# Binder design against ketosteroid isomerase

The target is ketosteroid isomerase from Actinomycetes. Every structure, contact and effect on binding below is a model's reasonable guess, and none of it has been measured.

Target sequence: MPTPTPSAVFEALIHGIATGRRDRLHELYAENAEVRHAFGMVGTTAWHGSDEIREHFASPAAAALQFDVANLVIHRTDDPEVVIGEFDYHALIVATGKRFEVANIVVMRVRDGKIVESRDYHNHLALAHAVGRLPEVVAALG

Starting binder: SRKERRKRQREFMKRLLKAMKKALDNGDADTEEIAAAFLVFAYFNGVYFDFDLIDELADFLRRR

Modelled complex:
Amino acid sequence: MPTPTPSAVFEALIHGIATGRRDRLHELYAENAEVRHAFGMVGTTAWHGSDEIREHFASPAAAALQFDVANLVIHRTDDPEVVIGEFDYHALIVATGKRFEVANIVVMRVRDGKIVESRDYHNHLALAHAVGRLPEVVAALG
Amino acid sequence: SRKERRKRQREFMKRLLKAMKKALDNGDADTEEIAAAFLVFAYFNGVYFDFDLIDELADFLRRR
Repeated sequence: MPTPTPSAVFEALIHGIATGRRDRLHELYAENAEVRHAFGMVGTTAWHGSDEIREHFASPAAAALQFDVANLVIHRTDDPEVVIGEFDYHALIVATGKRFEVANIVVMRVRDGKIVESRDYHNHLALAHAVGRLPEVVAALG
Repeated sequence: SRKERRKRQREFMKRLLKAMKKALDNGDADTEEIAAAFLVFAYFNGVYFDFDLIDELADFLRRR
């Protein structure tokens, strides 16, 4: 069976998120994979290894949102293991019915059909604004 | 380190609840809106969801 390309793995991640099949998303990642969110509100956040990544996707907090994905563009790079994807989340806040859109970039390294490294860039300002709690976020940051 | 990162995240979430309590007390938000915001921010910031944070949110929600 052919090993999936980095672009195919990126598409599988995005479609898994959009279909809400979060219980198996960790299977796309290598056992020792690293995921980083460099633009986190309280500094860089990282998950090391498949257990932490599974915990993130299985977090009860994930049920607060439903995602649809639009405008996916995948860029190949000079390194055949590395792709960069741009995409928009069209999100629903389940409890309130409020909808919002945020743009994202992910820089992903894929080896042997598995994600070994991912740097995820999310628009936390747009998120805070859309949720309507921006003043409280500013106060919490100090 | 992983421990220090989780500590920073937990402290942020606790300060966020404190700030949102003011909005709840003023009638500017209801319990459902605050709970939703808490969970959204916890998820996007990769907050490790432990008993302390669950208890903080539950205590916050019961005090109306």

## F41->Y, F49->L, I54->E

After F41->Y, F49->L and I54->E, the binder was predicted to hold on to the target more loosely than the incumbent, here the starting design, did. F41 sits mid-helix 2, where its ring lay against the target's M41, L127, A128, V131, R133 and V137. F49, in the loop after that helix, only grazed the target's P60, and I54 in helix 3 had no steady contact. The variant's pose was too uncertain to read new contacts from. I54->E put a charge where there had been a greasy side chain, which may have hurt, but the three mutations can't be separated. The starting design stayed the incumbent.

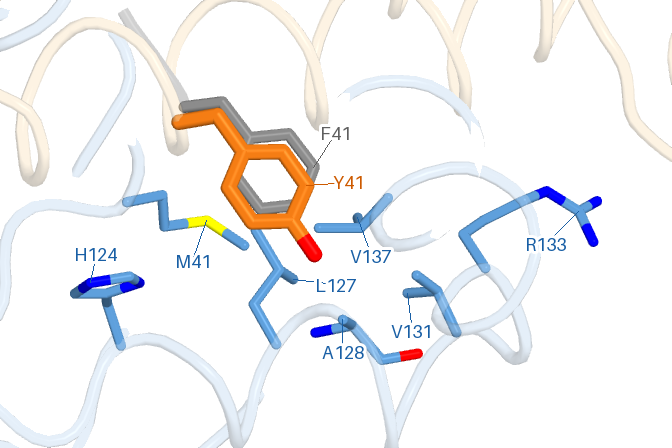
Close-up of F41->Y, with the old side chain in gray, the new one in orange and the target's residues, including M41, L127 and V137, in blue. The close-ups each come from a single predicted structure, whose polar contacts are dashed; the text counts only contacts that most of the models share.

## R5->K, F41->V

Following R5->K and F41->V, the complex with the target was predicted to be less stable. R5, near the start of helix 1, had packed on the target's T45 and used its side chain to hydrogen-bond the backbone of A46. Lysine kept the positive charge there. At position 41, valine replaced a broad aromatic ring with a small branched side chain. It probably covered less of the greasy surface around the target's L127 and V137, though no reliable pose was available to confirm that. The incumbent was unchanged.

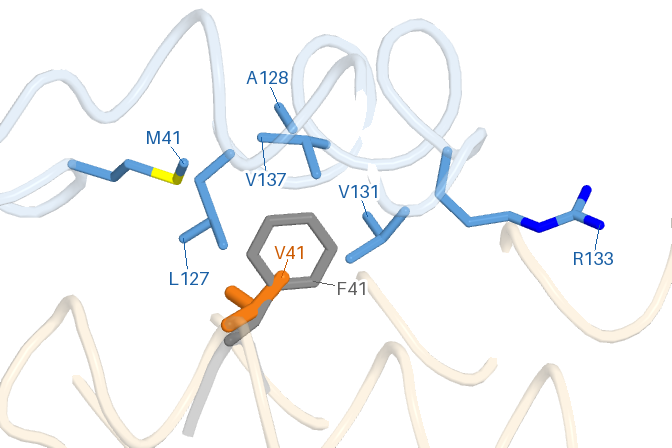
Close-up of F41->V beside the target's M41, L127, A128, V131, R133 and V137.

## F12->L, E32->K, N45->F

Against the incumbent, F12->L, E32->K and N45->F likely lost on predicted binding. F12 in helix 1 had packed on the target's M41, V42, A140 and L141. E32, early in helix 2, had rested on the target's A95. N45, at the end of helix 2, had packed on the target's M41 and hydrogen-bonded its backbone through the side chain. Phenylalanine can't make that side-chain bond, which is one plausible cost. The variant's pose was unclear, so the share of each mutation is unknown. The starting design was kept.

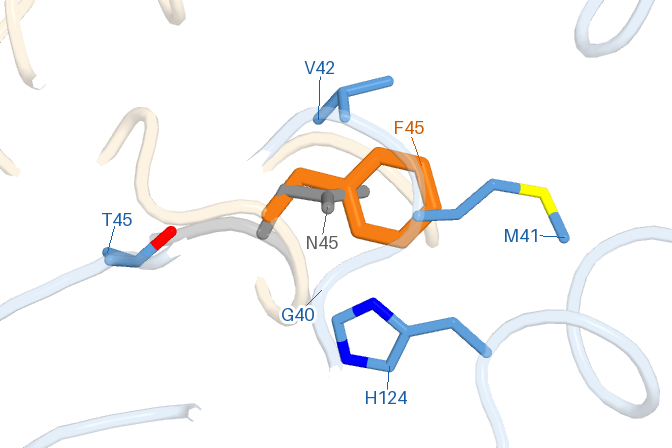
Close-up of N45->F near the target's G40, M41, V42, T45 and H124.

## R5->I, L16->N, E32->Q

After R5->I, L16->N and E32->Q, the binder was expected to grip the target more loosely than the incumbent did. L16, in the middle of helix 1, had packed on the target's E136, V137 and A140. Isoleucine at position 5 gave up both the charge and the side-chain hydrogen bond to the backbone of the target's A46, while E32->Q removed a charge beside the target's A95. The pose couldn't be trusted in detail. Polar asparagine was probably a poorer partner than leucine for the target's V137 and A140, but its companions may share the blame. The incumbent remained in place.

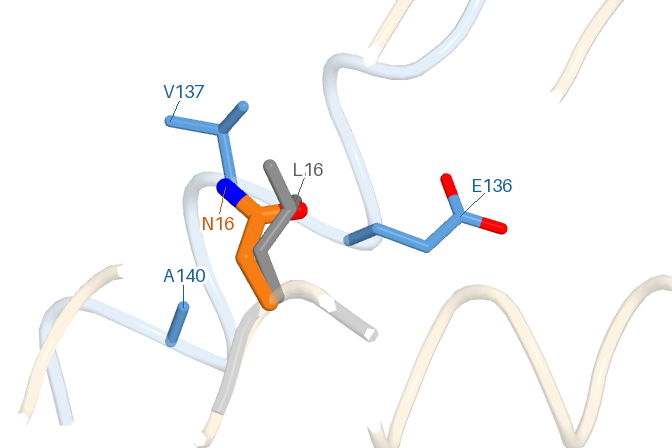
Close-up of L16->N with the target's E136, V137 and A140.

## F12->V, L39->F, Y43->W

Following F12->V, L39->F and Y43->W, the complex with the target was predicted to be about equally stable. V12 kept its packing on the target's V42 and A140 but lost M41 and L141. In helix 2, L39 had packed on the target's A61 and A64, and F39 kept only A61. Y43, one turn further on, had packed on the target's H56, A61 and A62, and W43 held all three and added S59.

Elsewhere, F41 and N45 gained packing on the target's V42, and N45 a hydrogen bond to H124, while R5, R8 and Q9 lost hydrogen bonds to A46, V42 and T45. These gains and losses may have offset each other. With no predicted advantage, the variant was not carried forward.

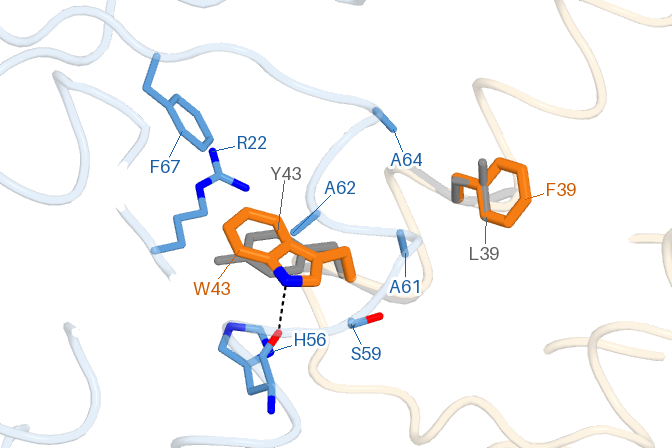
Close-up of Y43->W and L39->F, with target residues including H56, S59, A61 and A62.

## A42->G, Y43->K

Against the incumbent, A42->G and Y43->K likely lost on predicted binding, and by a wide margin. A42 had made no steady contact with the target, but glycine is more flexible and tends to weaken a helix. At its neighbor, lysine replaced an aromatic ring that had packed on the target's H56, A61 and A62. A charged, flexible chain probably suits that largely greasy patch badly. Either mutation could have done the damage, and the pose was too uncertain to decide. The starting design was still the incumbent.

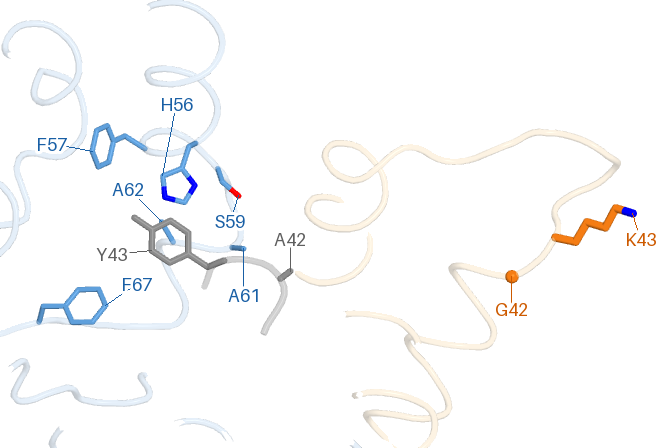
Close-up of Y43->K and A42->G, with the variant laid onto the incumbent's pose near the target's H56, A61, A62 and F67.

## R5->E, F41->Y, F49->L

After R5->E, F41->Y and F49->L, the binder was predicted to hold on to the target more tightly than the incumbent did. Y41 kept its packing on the target's M41, L127, A128, V131 and V137, and its side chain gained hydrogen bonds to the backbone of A128 and G132. Those bonds, which phenylalanine couldn't make, may explain part of the gain. E5 only brushed the target's T44, T45 and A46, losing R5's contacts, while L49 now packed on the target's A61. R6 also formed a salt bridge with the target's E52.

F41->Y and F49->L had fallen short earlier alongside I54->E. With R5->E in its place they did better, so I54->E may have been harmful, R5->E helpful, or both. This variant became the incumbent.

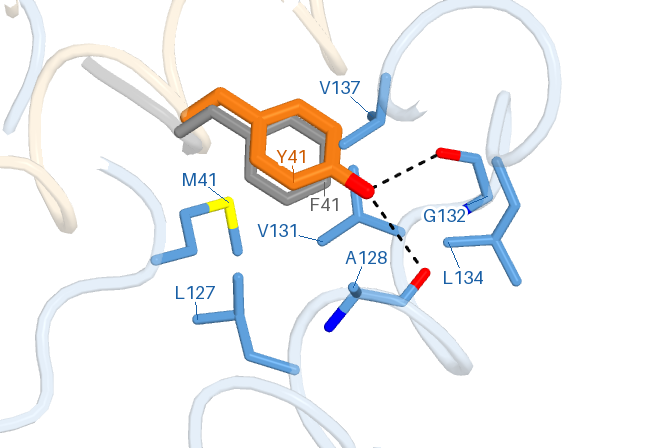
Close-up of F41->Y among the target's M41, L127, A128, V131, G132, L134 and V137.

## D28->Y, Y43->F

Following D28->Y and Y43->F, the complex with the target was predicted to be less stable. In the new incumbent, Y43 packed on the target's H56, A61 and A62 and hydrogen-bonded R22. F43 kept the packing and reached the target's F67, but without a hydroxyl it lost the bond to R22, a plausible cost. D28, in the loop between helices 1 and 2, bonded the target's R133 through its backbone, and Y28 still did. A contribution from D28->Y can't be excluded. The incumbent, with E5, Y41 and L49, was kept.

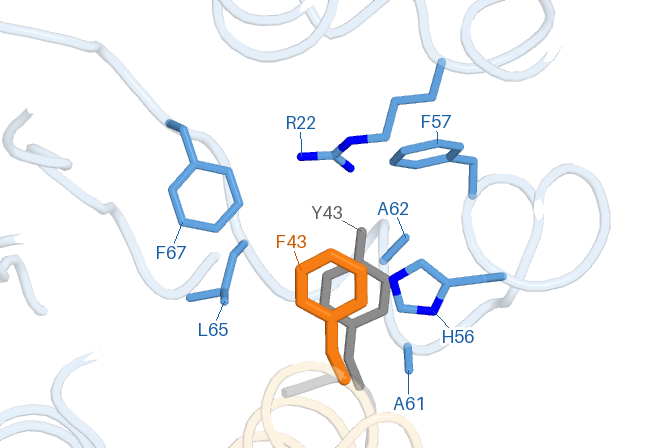
Close-up of Y43->F with target residues including R22, H56, A61, A62 and F67.

## L39->F, Y41->W

Against the incumbent, L39->F and Y41->W likely lost on predicted binding. W41 still packed on the target's L127, A128 and V137, but it lost M41, V131 and both hydrogen bonds to the backbone of A128 and G132. F39 held the same contacts as L39, with the target's A61 and A64. Some packing appeared elsewhere, including V40 on the target's I93 and Y43 on L65. The lost hydrogen bonds at position 41 probably outweighed it, though L39->F wasn't tested alone. The incumbent stood.

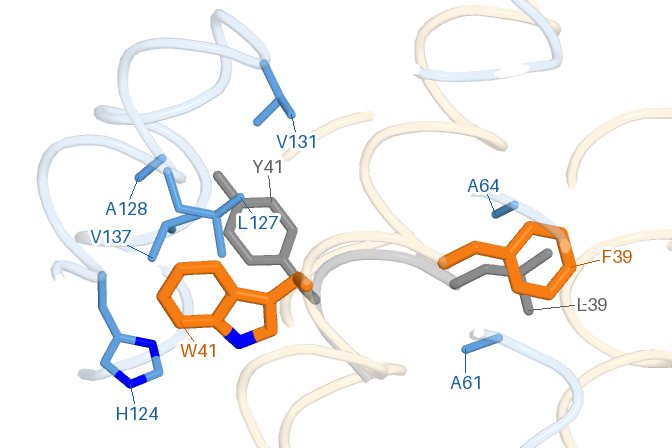
Close-up of Y41->W and L39->F, with target residues including A61, A64, L127, A128 and V137.

## E5->N, E33->L

After E5->N and E33->L, the binder was expected to hold the target much more loosely than the incumbent did. E33, near the start of helix 2, had packed on the target's R133 and formed a salt bridge with it. Uncharged leucine can't replace that pairing, which probably accounts for some of the loss. E5 had only touched the target's T44, T45 and A46 lightly, and asparagine removed its charge. No dependable pose showed what either new side chain did. The incumbent was retained.

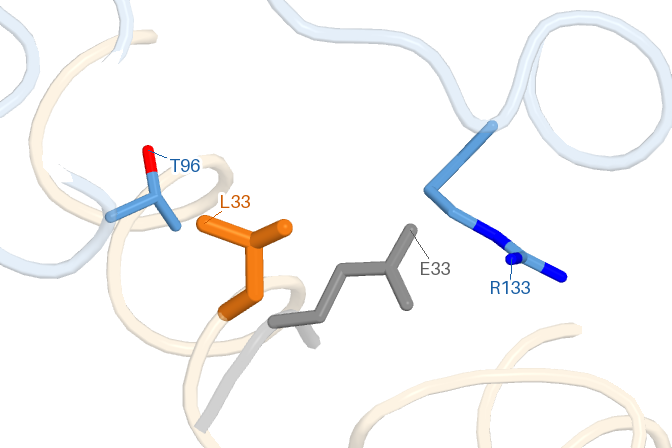
Close-up of E33->L, with the variant laid onto the incumbent's pose near the target's T96 and R133.

## Q9->N, F60->V

Following Q9->N and F60->V, the complex with the target was predicted to be more stable. Q9, in the first half of helix 1, had packed on the target's V42 and hydrogen-bonded T45. The shorter asparagine gave up the packing but kept the bond. Position 60, in helix 3, had no steady target contact before or after. Nearby, E5 gained a side-chain hydrogen bond to the backbone of the target's A46, and R8 packed on G43. Those new contacts may have helped, but they don't show which mutation mattered. This variant became the incumbent.

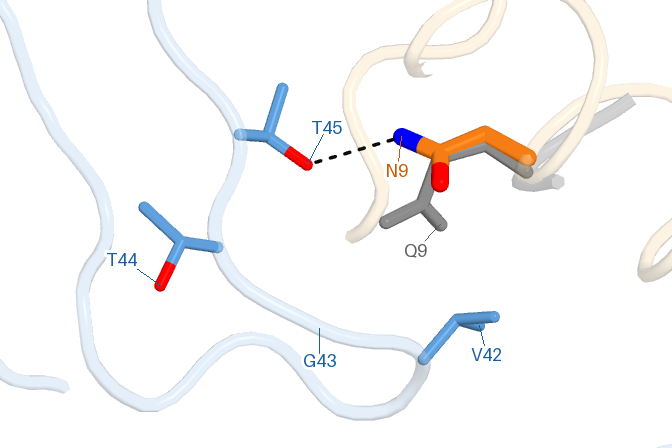
Close-up of Q9->N near the target's V42, G43, T44 and T45.

## E32->K, V47->I

Against the incumbent, E32->K and V47->I likely won on predicted binding. K32 merely skimmed the target's A95 and T96, where E32 had packed on A95. I47, in the loop after helix 2, lightly touched the target's V42, which V47 had not. E5 gained packing on the target's T45, Y43 on F67 and F44 on Y89, while F12 lost M41 and L49 lost A61. The contacts are too mixed to explain the gain. E32->K had also appeared in a losing variant, with F12->L and N45->F, so lysine wasn't necessarily at fault there. This variant became the incumbent.

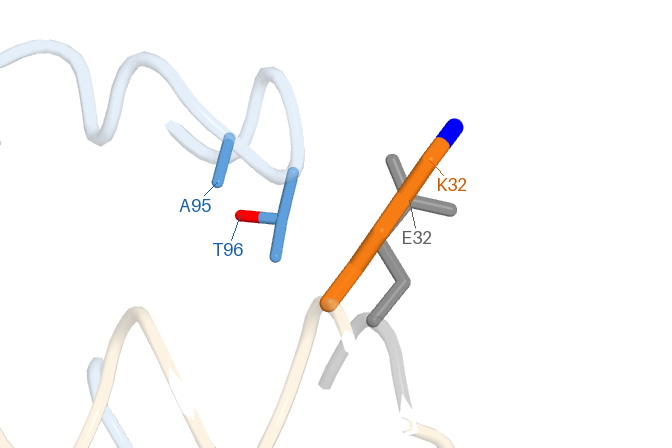
Close-up of E32->K near the target's A95 and T96.

## R2->N, Y43->V

After R2->N and Y43->V, the binder was predicted to hold on to the target about as tightly as the incumbent did. R2, at the start of helix 1, had packed on the target's H48 and formed a salt bridge with E52. N2 kept only light touches there. V43 still packed on the target's A61 and picked up L65, but lost H56, A62 and F67. The contacts alone would suggest a loss, so they don't explain the tie. The incumbent was kept.

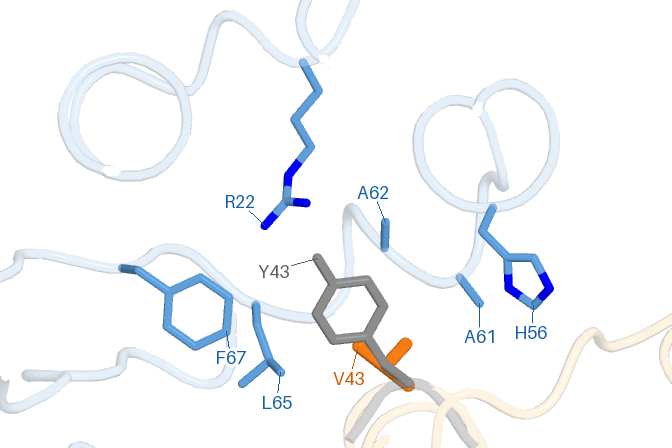
Close-up of Y43->V with target residues including H56, A61, A62, L65 and F67.

## R6->K, I34->Q, N45->F

Following R6->K, I34->Q and N45->F, the complex with the target was predicted to be much less stable. K6 preserved the salt bridge to the target's E52. In helix 2, Q34 traded packing on the target's R133 for a hydrogen bond to E136. F45 still packed on the target's M41 and added H124, but lost the side-chain hydrogen bond to M41's backbone. That loss may have mattered, as it may have when N45->F was tried before. E5, M20 and Y41 also lost packing on the target's T45, R133 and M41, so the cause remains shared. The incumbent didn't change.

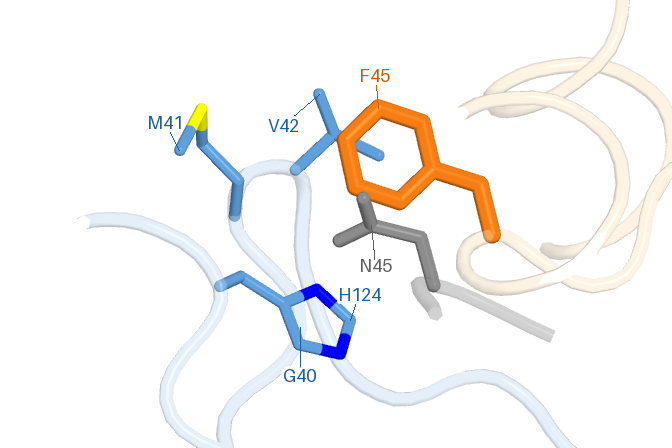
Close-up of N45->F near the target's G40, M41, V42 and H124.

## L16->F, A29->D

Against the incumbent, L16->F and A29->D likely lost on predicted binding by a large margin. The whole pose shifted. F16 no longer had steady contact with the target, where L16 had packed on E136 and V137. A29, in the loop before helix 2, had barely met the target's R133, and D29 lost even that. R10 formed new salt bridges with the target's E52 and E55, but R2 lost its own to E52 and E5 let go of T45 and A46. The larger ring may not have fitted at position 16, though the shift can't be pinned on one mutation. The incumbent remained.

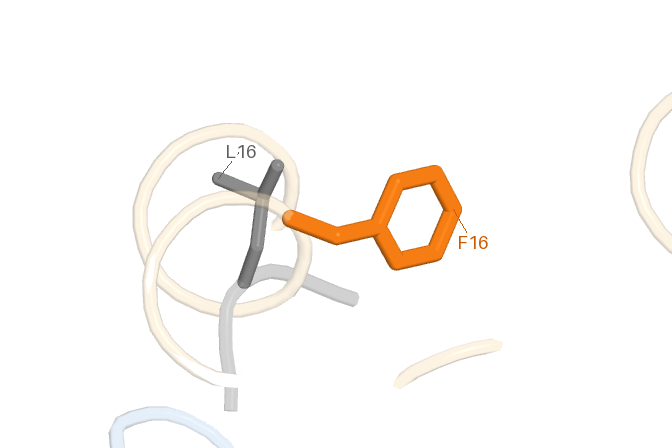
Close-up of L16->F, with the old binder laid onto the new pose and no target residue close enough to be drawn.

## L16->E, L49->F

After L16->E and L49->F, the binder was predicted to hold on to the target much more loosely than the incumbent did. At position 16, glutamate replaced a greasy side chain beside the target's V137 and brought a negative charge near the target's E136. Repulsion between like charges is a likely part of the problem. L49 had only lightly touched the target's A61, and F49 restored the starting residue. The pose was too unsure to show where either new side chain settled. The incumbent was kept.

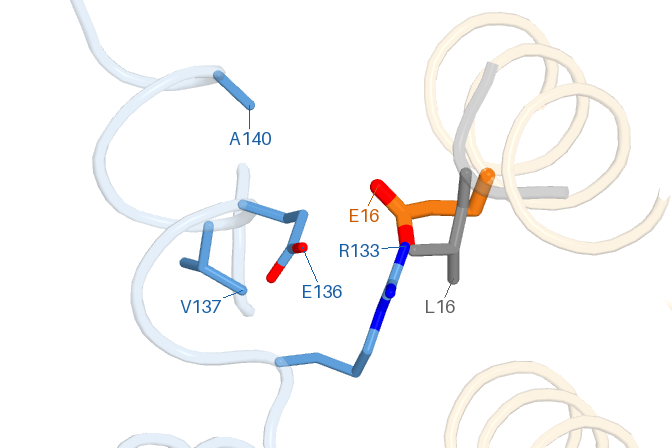
Close-up of L16->E with the target's R133, E136, V137 and A140.

## M20->F, Y48->P

Following M20->F and Y48->P, the complex with the target was predicted to be about equally stable. F20, late in helix 1, kept M20's packing on the target's R133 and E136. P48, in the loop after helix 2, only grazed the target's E55, where Y48 had packed. Around them, K32 gained packing on the target's A95, Y43 on S59 and F44 on H124, while Y43 lost F67 and F44 lost L65. Largely preserved packing at position 20 fits the tie. The incumbent stayed.

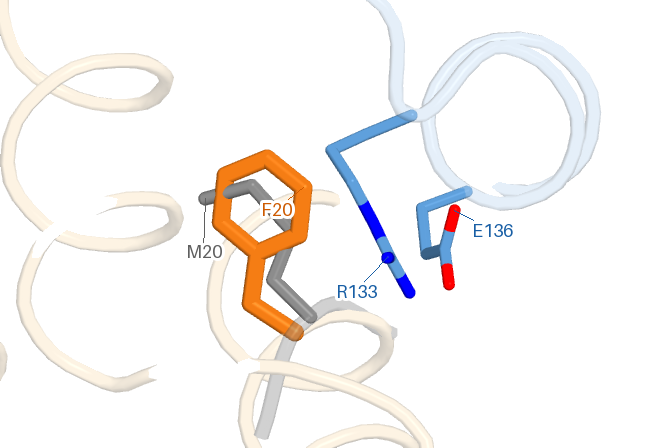
Close-up of M20->F with the target's R133 and E136.

## R8->E, L16->Y

Against the incumbent, R8->E and L16->Y likely lost heavily on predicted binding. R8, in helix 1, had packed on the target's V42 and G43 and used its side chain to hydrogen-bond T45 and the backbone of T44. E8 barely reached V42. Y16 kept L16's packing on the target's E136 and V137 and added R133, so lost contacts at position 8 are the likelier cause, though not a proven one. E5 and N9 also lost their hydrogen bonds to the target's A46 and T45. The incumbent stood.

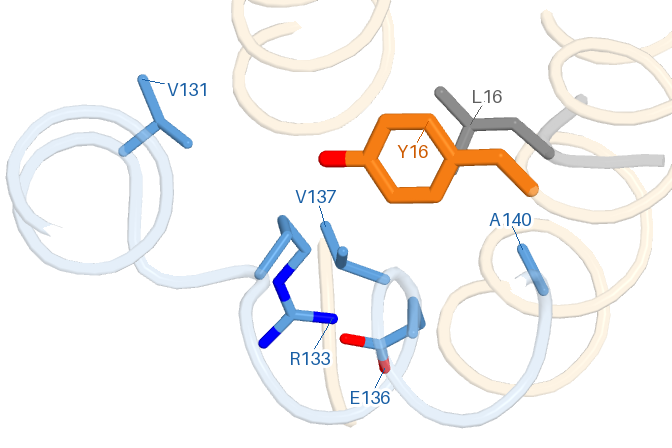
Close-up of L16->Y with the target's V131, R133, E136, V137 and A140.

## The overall best

The best design was the variant that introduced E32->K and V47->I. It also carried R5->E, Q9->N, F41->Y, F49->L and F60->V, and was predicted to bind far better than the starting design.

Final binder: SRKEERKRNREFMKRLLKAMKKALDNGDADTKEIAAAFLVYAYFNGIYLDFDLIDELADVLRRR

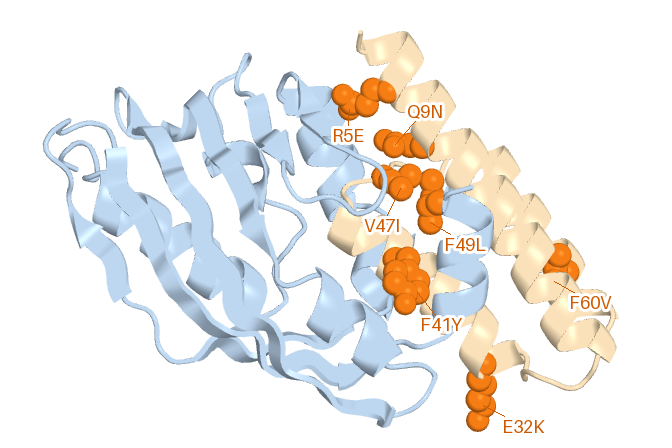
The whole final complex, with the target in pale blue, the binder in pale orange and the side chains that differ from the start as orange spheres.

## What this target wants from a binder

The predictions favor a greasy, partly aromatic face on helix 2. Position 41 sits at its center, and tyrosine looks best there: it packs on the target's L127 and V137 and can hydrogen-bond nearby backbone. Valine and tryptophan both appeared in losing variants. Position 43 is more forgiving, since tryptophan and valine appeared in ties, but lysine is best avoided.

On helix 1, leucine is the safest choice at position 16. Asparagine, phenylalanine, glutamate and tyrosine all came with losses, though never alone. Position 12 packs on the target's V42 and A140, and valine there was part of a tie.

Polar contacts need matching partners. Arginine at position 8 suits the target's T44 and T45, glutamate at 33 pairs with R133, and asparagine at 45 can bond the backbone of M41. Replacing any of them coincided with a loss, always alongside other mutations. Glutamate at 5 and asparagine at 9 belong to the best design, but their separate effects are unknown.

Position 32 tolerates lysine, and position 20 probably accepts either methionine or phenylalanine. The predictions advise against putting charge into the greasy patches, or giving up a side-chain hydrogen bond for bulk alone.